# Mutating a minibinder against V-type ATP synthase subunit F

The target is subunit F of a bacterial V-type ATP synthase.

Target sequence: MSKIVIVGEKEDILPYQSIGVEIEPVKTVADTIVVLRKVAQSPDVGMILITENMAEQCLDTITELRSRTSVAITIIPTEQGSRHTGTMDLNKEIARSVGLDIVTKE

Starting minibinder: MISFYEVIREIARESGESEEDFEELLASMSDETKELLSLLEVLYRRMRRRPEFSSELVESIFRRAVAELVIKSQ

A model of the two together, with the target as the first chain:
């Protein structure tokens, strides 16, 4: 049985609990890294959703976990929007996450 | 009525994937990946029904999540 877990600041992720997504609220980079490592190694977790603002601060950890585990880690926007989308180009991050061989196939 | 593969196909088509590549991908998916896609479809429908989630946000999340599962299954 695989499940989906969402990681982010409580205010951003709390609504997901009401639709049945397990939430892991975090406030600091250190907390986020600890939670990501714990959840990515859990055998019943198939996918992690992490908000852009937290992911920006721990991209190295996300990259490591993507290579070391079979868990799908997806960086997602929030309802407040990425207030600095120009700082982190979301399209570039999505393309890297998708494995460009599908998109750039010629 | 929307099934999970119809929603995924629509998203994949908008991303430029051929029907042949899409069919091959579906055939290669593990049971775990199929289970996660089914769960995503349920969550997609739930999110679409809630005012807390804008349509733009829901589409973005679903597309990204499906893409990550596609990568995982290869």
């Amino acid at each position: 049985m695989s499940k989906i877990v969402i990681v982010g600041e409580k205010e951003d992720i709390l609504p997901y609990q009401s639709i049945g997504v397990e939430i892991e609220p975090v406030k600091t980079v250190a907390d986020t890294i600890v939670v990501l490592r714990k959840v990515a190694q859990s055998p019943d977790v198939g996918m992690i959703l992490i908000t852009e603002n937290m992911a920006e601060q721990c991209l190295d950890t996300i990259t490591e976990l993507r290579s070391r585990t079979s868990v799908a880690i997806t960086i997602i926007p929030t309802e407040q929007g990425s207030r600095h989308t120009g700082t982190m180009d979301l399209n570039k991050e999505i393309a890297r996450s998708v494995g460009l061989d599908i998109v750039t196939k010629e | 009525m929307i099934s999970f593969y119809e929603v995924i196909r629509e998203i994949a088509r908008e991303s430029g994937e051929s029907e042949e590549d899409f069919e091959e991908l579906l055939a290669s998916m593990s049971d775990e990946t199929k289970e996660l896609l089914s769960l995503l479809e349920v969550l997609y429908r739930r999110m679409r029904r809630r005012p807390e989630f804008s349509s733009e946000l829901v589409e973005s999340i679903f597309r990204r999540a499906v893409a990550e599962l596609v990568i995982k299954s290869q």

Every structure and every effect on binding described here comes from computer prediction, not from measurement.

## Variant 1

Q: L39, in the binder's third helix, rests against target I4. What does L39→Q do?

A: The variant outperforms the starting design in silico and becomes the best design so far. Q39 gives up the I4 contact and hydrogen-bonds to the backbone of target S2. An amide probably suits this spot because it can pair with an exposed backbone group, which leucine cannot.

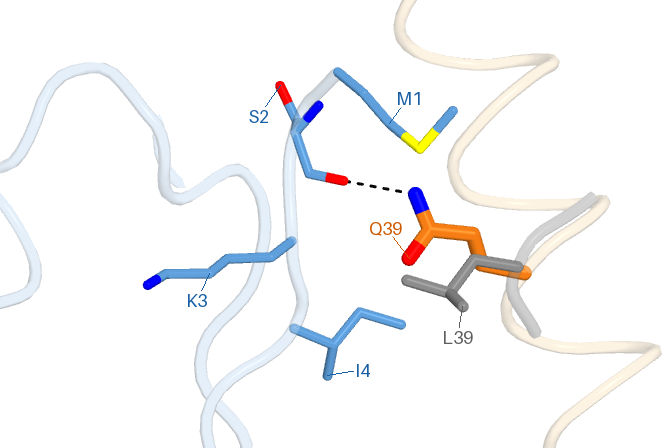
L39→Q beside target M1, S2, K3 and I4, with the old side chain gray, the new one orange and target residues blue. Only one of the repeated predictions is pictured each time, with dashes for its possible hydrogen bonds; some don't hold up in repeat predictions, and the text doesn't count them.

## Variant 2

Q: In the binder loop after helix 3, R50 hydrogen-bonds to target S18 and touches I19, while F53 lies against target P15, Y16 and I19. How does R50→Q + F53→Y fare?

A: It comes out behind the best design so far in the prediction. Q50 keeps only the I19 contact, Y53 merely grazes the target, and binder S54 loses a hydrogen bond to target E79. The added hydroxyl may sit poorly on this largely nonpolar patch, though either mutation could be responsible.

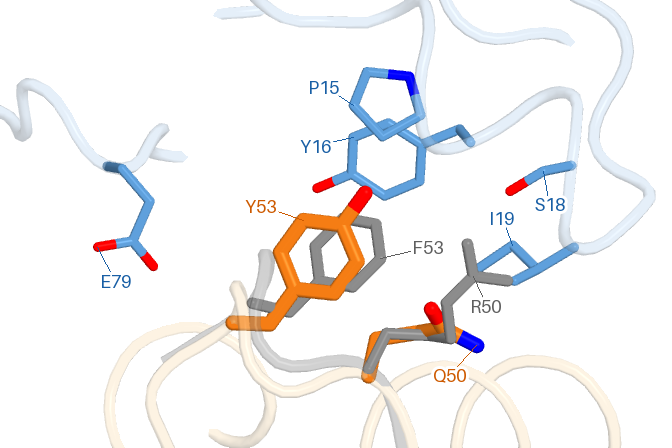
R50→Q + F53→Y, with target P15, Y16, S18, I19 and E79.

## Variant 3

Q: Binder I71, in helix 4, contacts target V98. What is the effect of I71→L?

A: The mutation is predicted to be neutral and is not kept. L71 reaches the same valine, which suggests that either nonpolar shape can serve here.

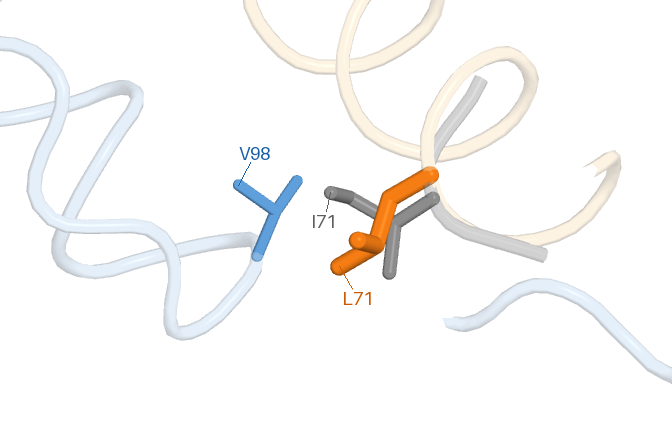
I71→L next to target V98.

## Variant 4

Q: Binder Q39 bonds to the backbone of target S2, and F53 covers target P15, Y16 and I19. What follows from Q39→L + F53→I?

A: Predicted affinity falls. L39 returns to target I4 without the hydrogen bond, and the smaller I53 no longer reaches target I19. Undoing the gain of variant 1 could be enough to explain this, so the part played by I53 is uncertain.

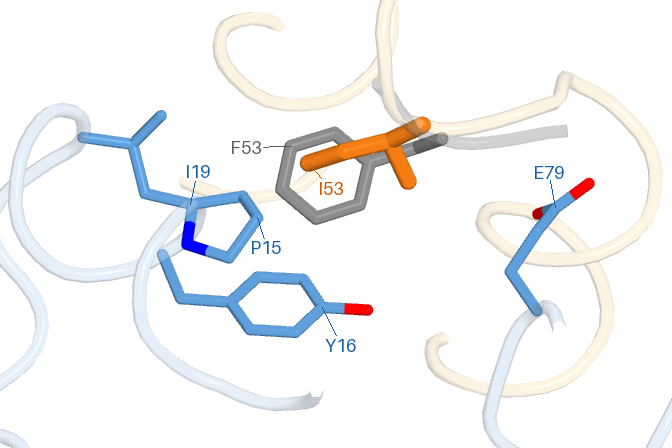
F53→I, with target P15, Y16, I19 and E79.

## Variant 5

Q: In binder helix 4, E56 has no stable contact with the target, and A67 touches target V98. How does E56→L + A67→Y compare with the best design so far?

A: It underperforms in silico. Neither new side chain settles on the target, and binder I71 also loses V98. A bulky ring may not fit where alanine did, but the loss of a surface glutamate could matter too.

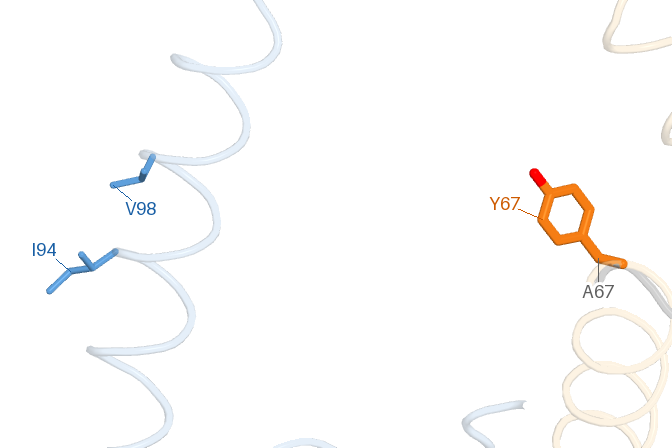
A67→Y near target I94 and V98.

## Variant 6

Q: Binder L36, in helix 3, sits on target S2 and G46. E68, in helix 4, forms a salt bridge with target R66 and touches A72 and I73. What comes of L36→F + E68→D?

A: The pair is predicted to be harmless but no help, and is set aside. F36 adds contacts with target I4 and M47, while the shorter D68 trades the salt bridge for a hydrogen bond to target T74. Binder E32 and E35 lose their hold on the target's N-terminus. The gains and losses may cancel.

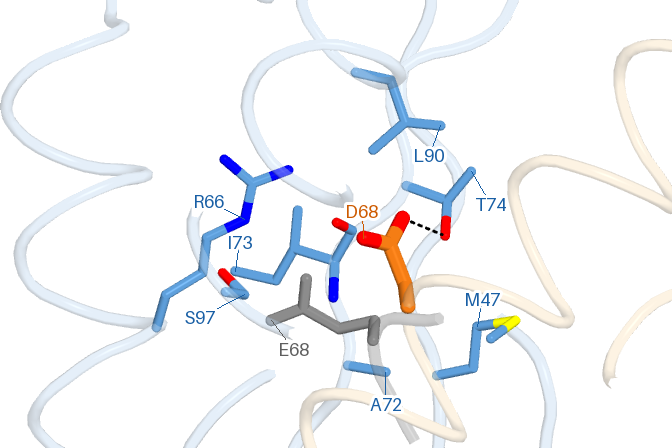
E68→D among target M47, R66, A72, I73 and T74.

## Variant 7

Q: Binder E32, in helix 3, hydrogen-bonds to target S2, whereas R63, in helix 4, has no lasting partner. What does E32→S + R63→M do?

A: This combination is predicted to be deleterious. S32 makes no stable contact, and M63 picks up target L90. Serine is probably too short to reach S2. Yet variant 6 loses that bond at no net cost, so the change at 63 may contribute.

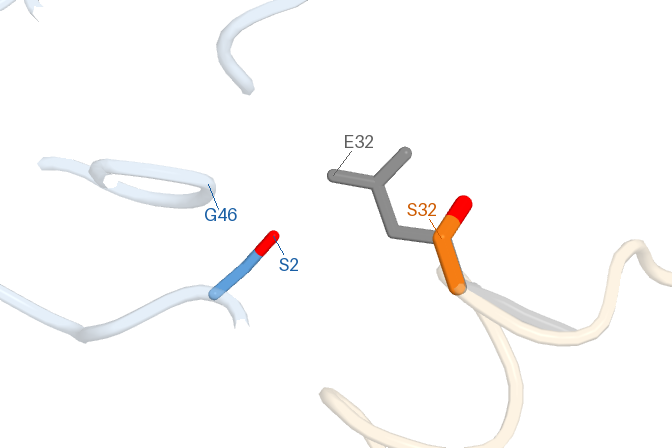
E32→S, with target S2 and G46.

## Variant 8

Q: In binder helix 4, L57 lies along target P77, T78 and E79. R64 makes a salt bridge with target E52, bonds to the backbone of I75 and touches P77. What happens with L57→M + R64→G?

A: Predicted affinity stays about level, and the variant is not adopted. M57 keeps leucine's partners, G64 only brushes target T74, and binder I61 gains target P77. The contacts do not explain why losing the arginine's interactions costs so little.

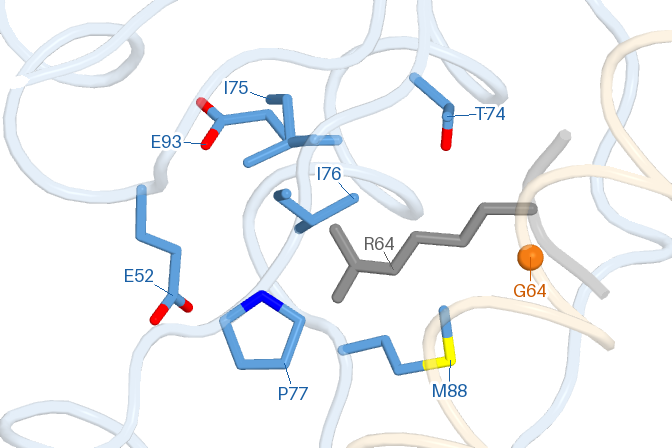
R64→G, with target E52, T74, I75, I76 and P77.

## Variant 9

Q: Binder L43, in helix 3, contacts target I19 and V21. R50 bonds to target S18 and leans on I19. How does L43→I + R50→K fare?

A: It comes out ahead in the prediction, and both mutations join Q39 in the best design so far. I43 keeps V21, K50 keeps I19 without the S18 bond, and binder I71 moves from target V98 to L100. The S18 bond thus appears dispensable. These contacts offer no clear reason for the gain, and neither mutation can be credited alone.

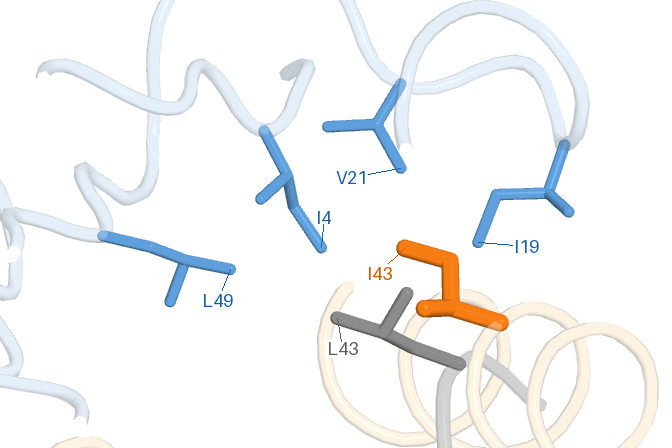
L43→I, with target I4, I19, V21 and L49.

## Variant 10

Q: Binder L36 now touches target S2, I4 and G46, and F53 still spans target P15, Y16 and I19. What is the effect of L36→V + F53→I?

A: The variant underperforms the best design so far in silico. The binder shifts on the target, V36 exchanges S2 for M47, and I53 misses I19. Binder I43 gains partners, but E32 and L40 lose some. Two smaller side chains plausibly seat the binder less well.

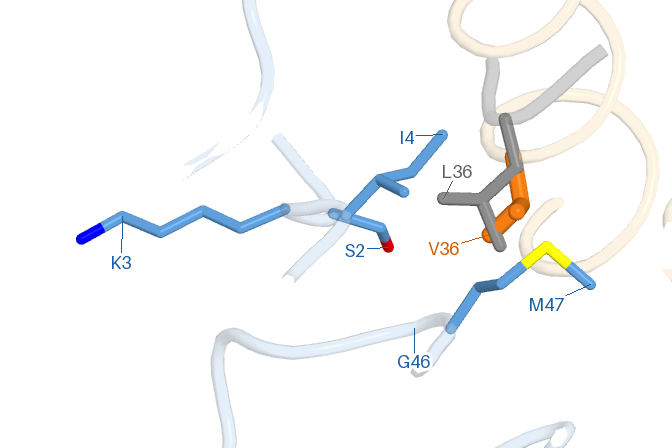
L36→V, with target S2, K3, I4, G46 and M47.

## Variant 11

Q: Binder E32 bonds to target S2, and L36, one turn along the helix, meets target S2, I4 and G46. What follows from E32→D + L36→I?

A: Predicted affinity falls sharply. D32 has no stable partner and I36 loses I4, although binder E35 gains a bond to the backbone of target S2. Aspartate is shorter than glutamate, and isoleucine branches closer to the backbone than leucine, so together they may reach this corner poorly.

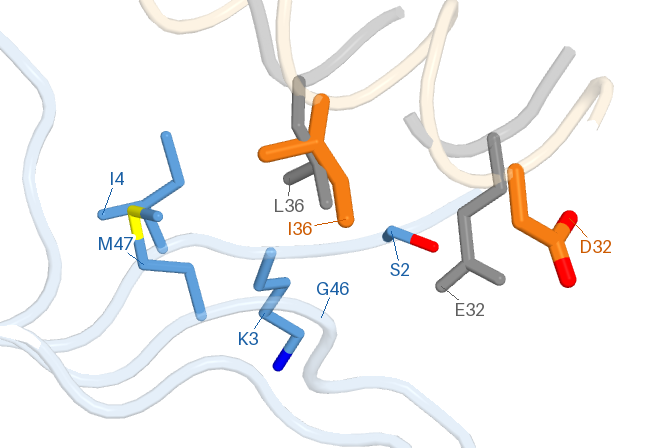
E32→D + L36→I, with target S2, K3, I4, G46 and M47.

## Variant 12

Q: Binder L36 rests on target S2, I4 and G46, and F53 on target P15, Y16 and I19. What does L36→F + F53→Y do?

A: The pair is predicted to be strongly deleterious. F36 adds target M47, but Y53 loses I19, and binder E32 and I71 let go of target S2 and L100. F36 is tolerated in variant 6 and Y53 also appears in the unfavorable variant 2, so suspicion falls on tyrosine, though it is not tested alone.

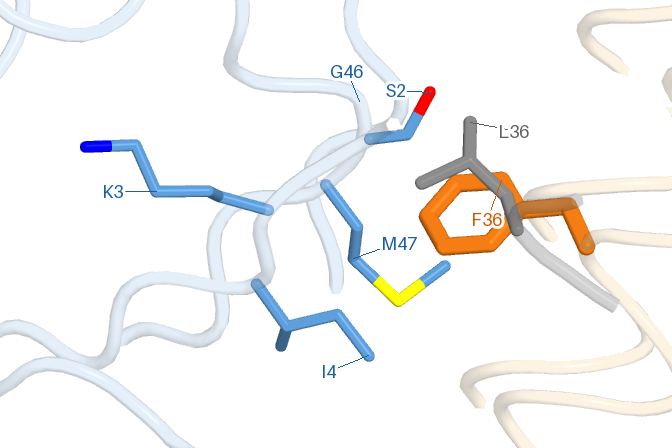
L36→F, with target S2, K3, I4, G46 and M47.

## Variant 13

Q: In binder helix 4, R63 has no stable target contact, and I71 lies against target L100. How does R63→K + I71→R fare?

A: The prediction puts it behind the best design so far. Neither new residue holds on to the target, and binder E68 loses target T74. K63 preserves the charge, so replacing a nonpolar contact with arginine at 71 seems the likelier cause.

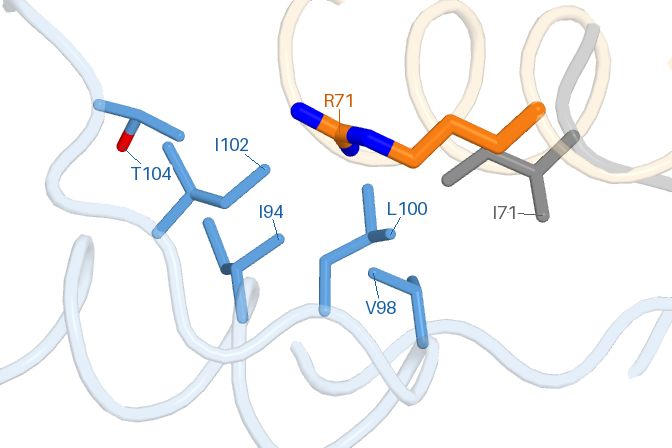
I71→R, with target I94, V98, L100, I102 and T104.

## Variant 14

Q: Binder K50, in the loop, touches target I19, while A67, in helix 4, now has no steady partner. What comes of K50→P + A67→N?

A: The mutations are predicted to be very harmful together. Neither new residue engages the target, the binder changes position, and its E68 and K72 lose target T74 and S70. Proline may distort the loop, and asparagine supports a helix less well than alanine. Either could unseat helix 4.

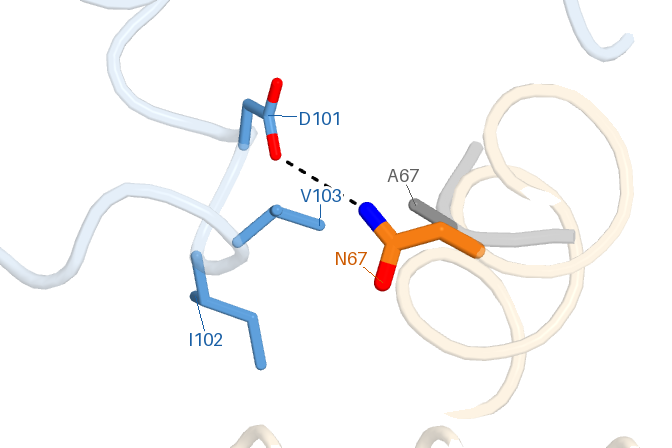
A67→N near target D101, I102 and V103.

## Variant 15

Q: Binder L36 contacts target S2, I4 and G46. What does L36→V do by itself?

A: Predicted affinity drops. V36 retains only G46, and binder E32 and I71 lose target S2 and L100. Valine is probably too short to fill this site as leucine does, which could also account for variant 10.

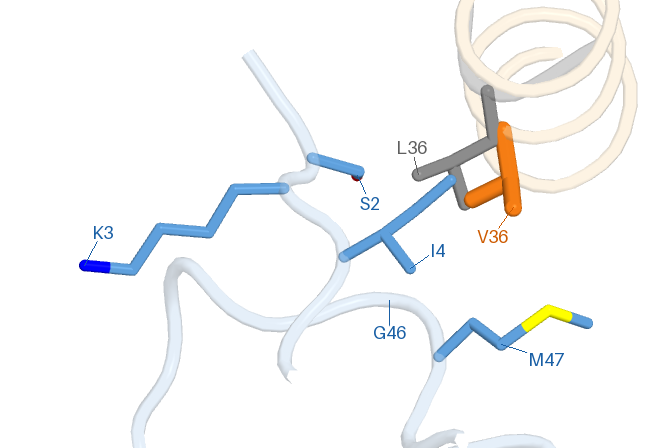
L36→V beside target S2, K3, I4, G46 and M47.

## Variant 16

Q: In binder helix 3, E32 bonds to target S2, and L40 nestles against target I4 and M47. What happens with E32→G + L40→G?

A: In silico, the variant underperforms. Both glycines lack stable contacts and binder L36 loses target I4, while Q39 gains target M1. Removing the side chains likely leaves a nonpolar gap and loosens the helix, but the two mutations' shares cannot be separated.

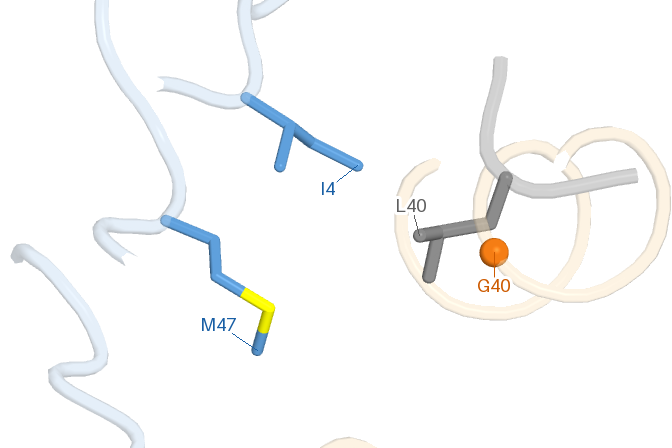
L40→G, with target I4 and M47.

## Variant 17

Q: Binder L36 touches target S2, I4 and G46, and Q39 bonds to the S2 backbone. How does L36→V + Q39→N fare?

A: This pairing is predicted to be harmful. N39 preserves the backbone bond, but V36 keeps only G46, and binder E32 again loses target S2. Since valine alone is unfavorable in variant 15, the shorter amide need not be at fault.

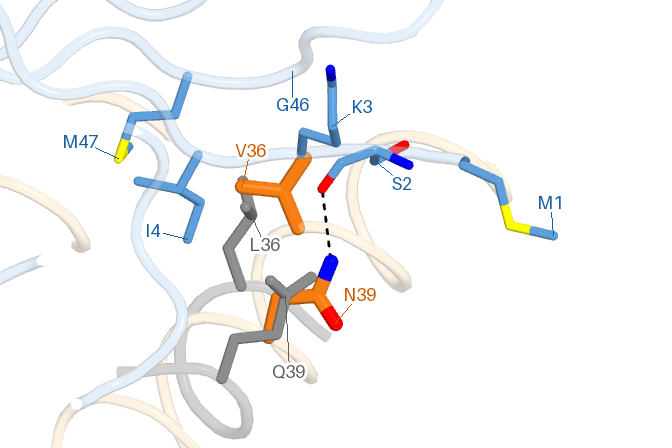
L36→V + Q39→N, with target M1, S2, K3, I4, G46 and M47.

## Variant 18

Q: Neither binder A12, in helix 1, nor E17, in the following loop, has a stable target contact. What is the effect of A12→G + E17→M?

A: It comes out behind in the prediction. G12 skims target V98, M17 finds no partner, and binder I71 loses target L100. Direct contacts explain little here, though glycine may weaken the binder's first helix.

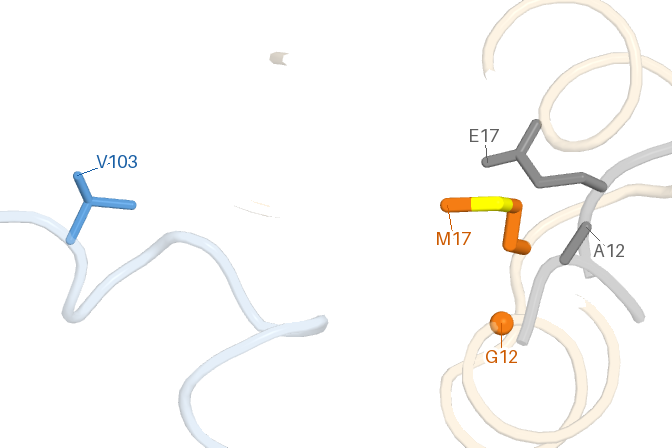
A12→G + E17→M, with target V103.

## Variant 19

Q: Binder I71 rests on target L100. What does I71→R do by itself?

A: The mutation is predicted to be deleterious. R71 lies near the likewise positive target R66, and binder E68 and K72 lose target T74 and S70. Repulsion may contribute, but the lost nonpolar contact is shared with variant 13 and is the more general explanation.

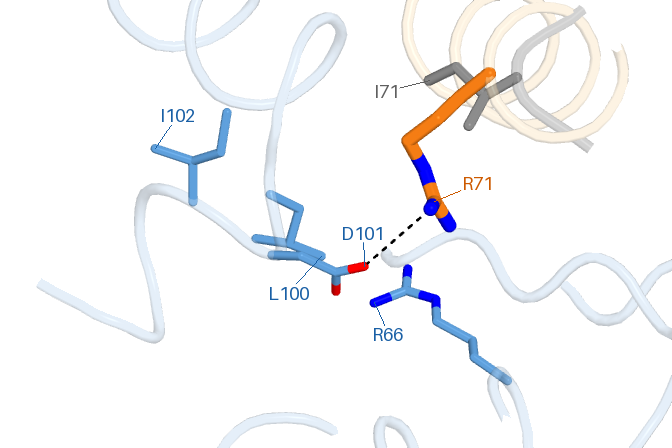
I71→R, with target R66, L100, D101 and I102.

## The resulting design

The best design overall is variant 9, which carries L39→Q + L43→I + R50→K. It outperforms the starting design in silico, and its interface is predicted with confidence.

Final sequence: MISFYEVIREIARESGESEEDFEELLASMSDETKELLSQLEVIYRRMRRKPEFSSELVESIFRRAVAELVIKSQ

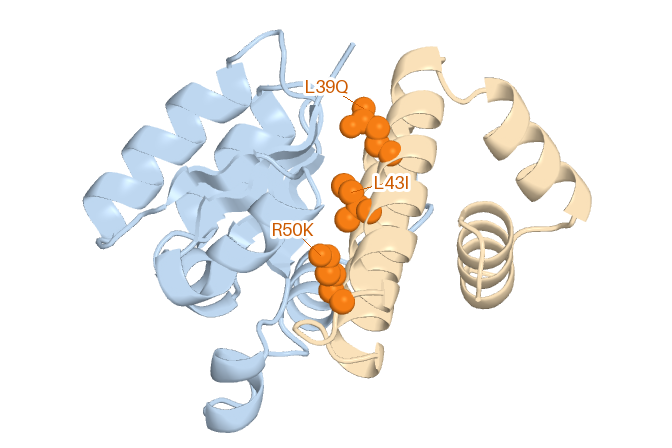
The final complex, with the target pale blue, the binder pale orange and the side chains that differ from the start as orange spheres.

## What the predictions favor for this target

Along helix 3, the predictions favor nonpolar side chains facing target I4, V21, G46 and M47, with polar ones beside target S2. Binder position 36 does well with leucine and worse with valine. Glutamine beats leucine at 39, probably by bonding to the target backbone. E32 and L40 are worth keeping, although the evidence comes only from paired mutations.

At the target's P15, Y16 and I19 patch, the favored design places F53, supported by binder R46, M47 and K50. Every variant with tyrosine or isoleucine at 53 is predicted to be worse, always alongside a second mutation. I43 and K50 are favored as a pair.

Helix 4 runs along target I73 to E79, with nonpolar contacts from binder L57 and I61. Its R64 and E68 form salt bridges with target E52 and R66, yet each can be lost in a paired variant with little predicted change. Position 71 favors isoleucine or leucine, near target V98 and L100.

The predictions argue against valine at 36 and arginine at 71. Less directly, they argue against shortening 32 or 40, replacing F53 or A67, and putting proline at 50.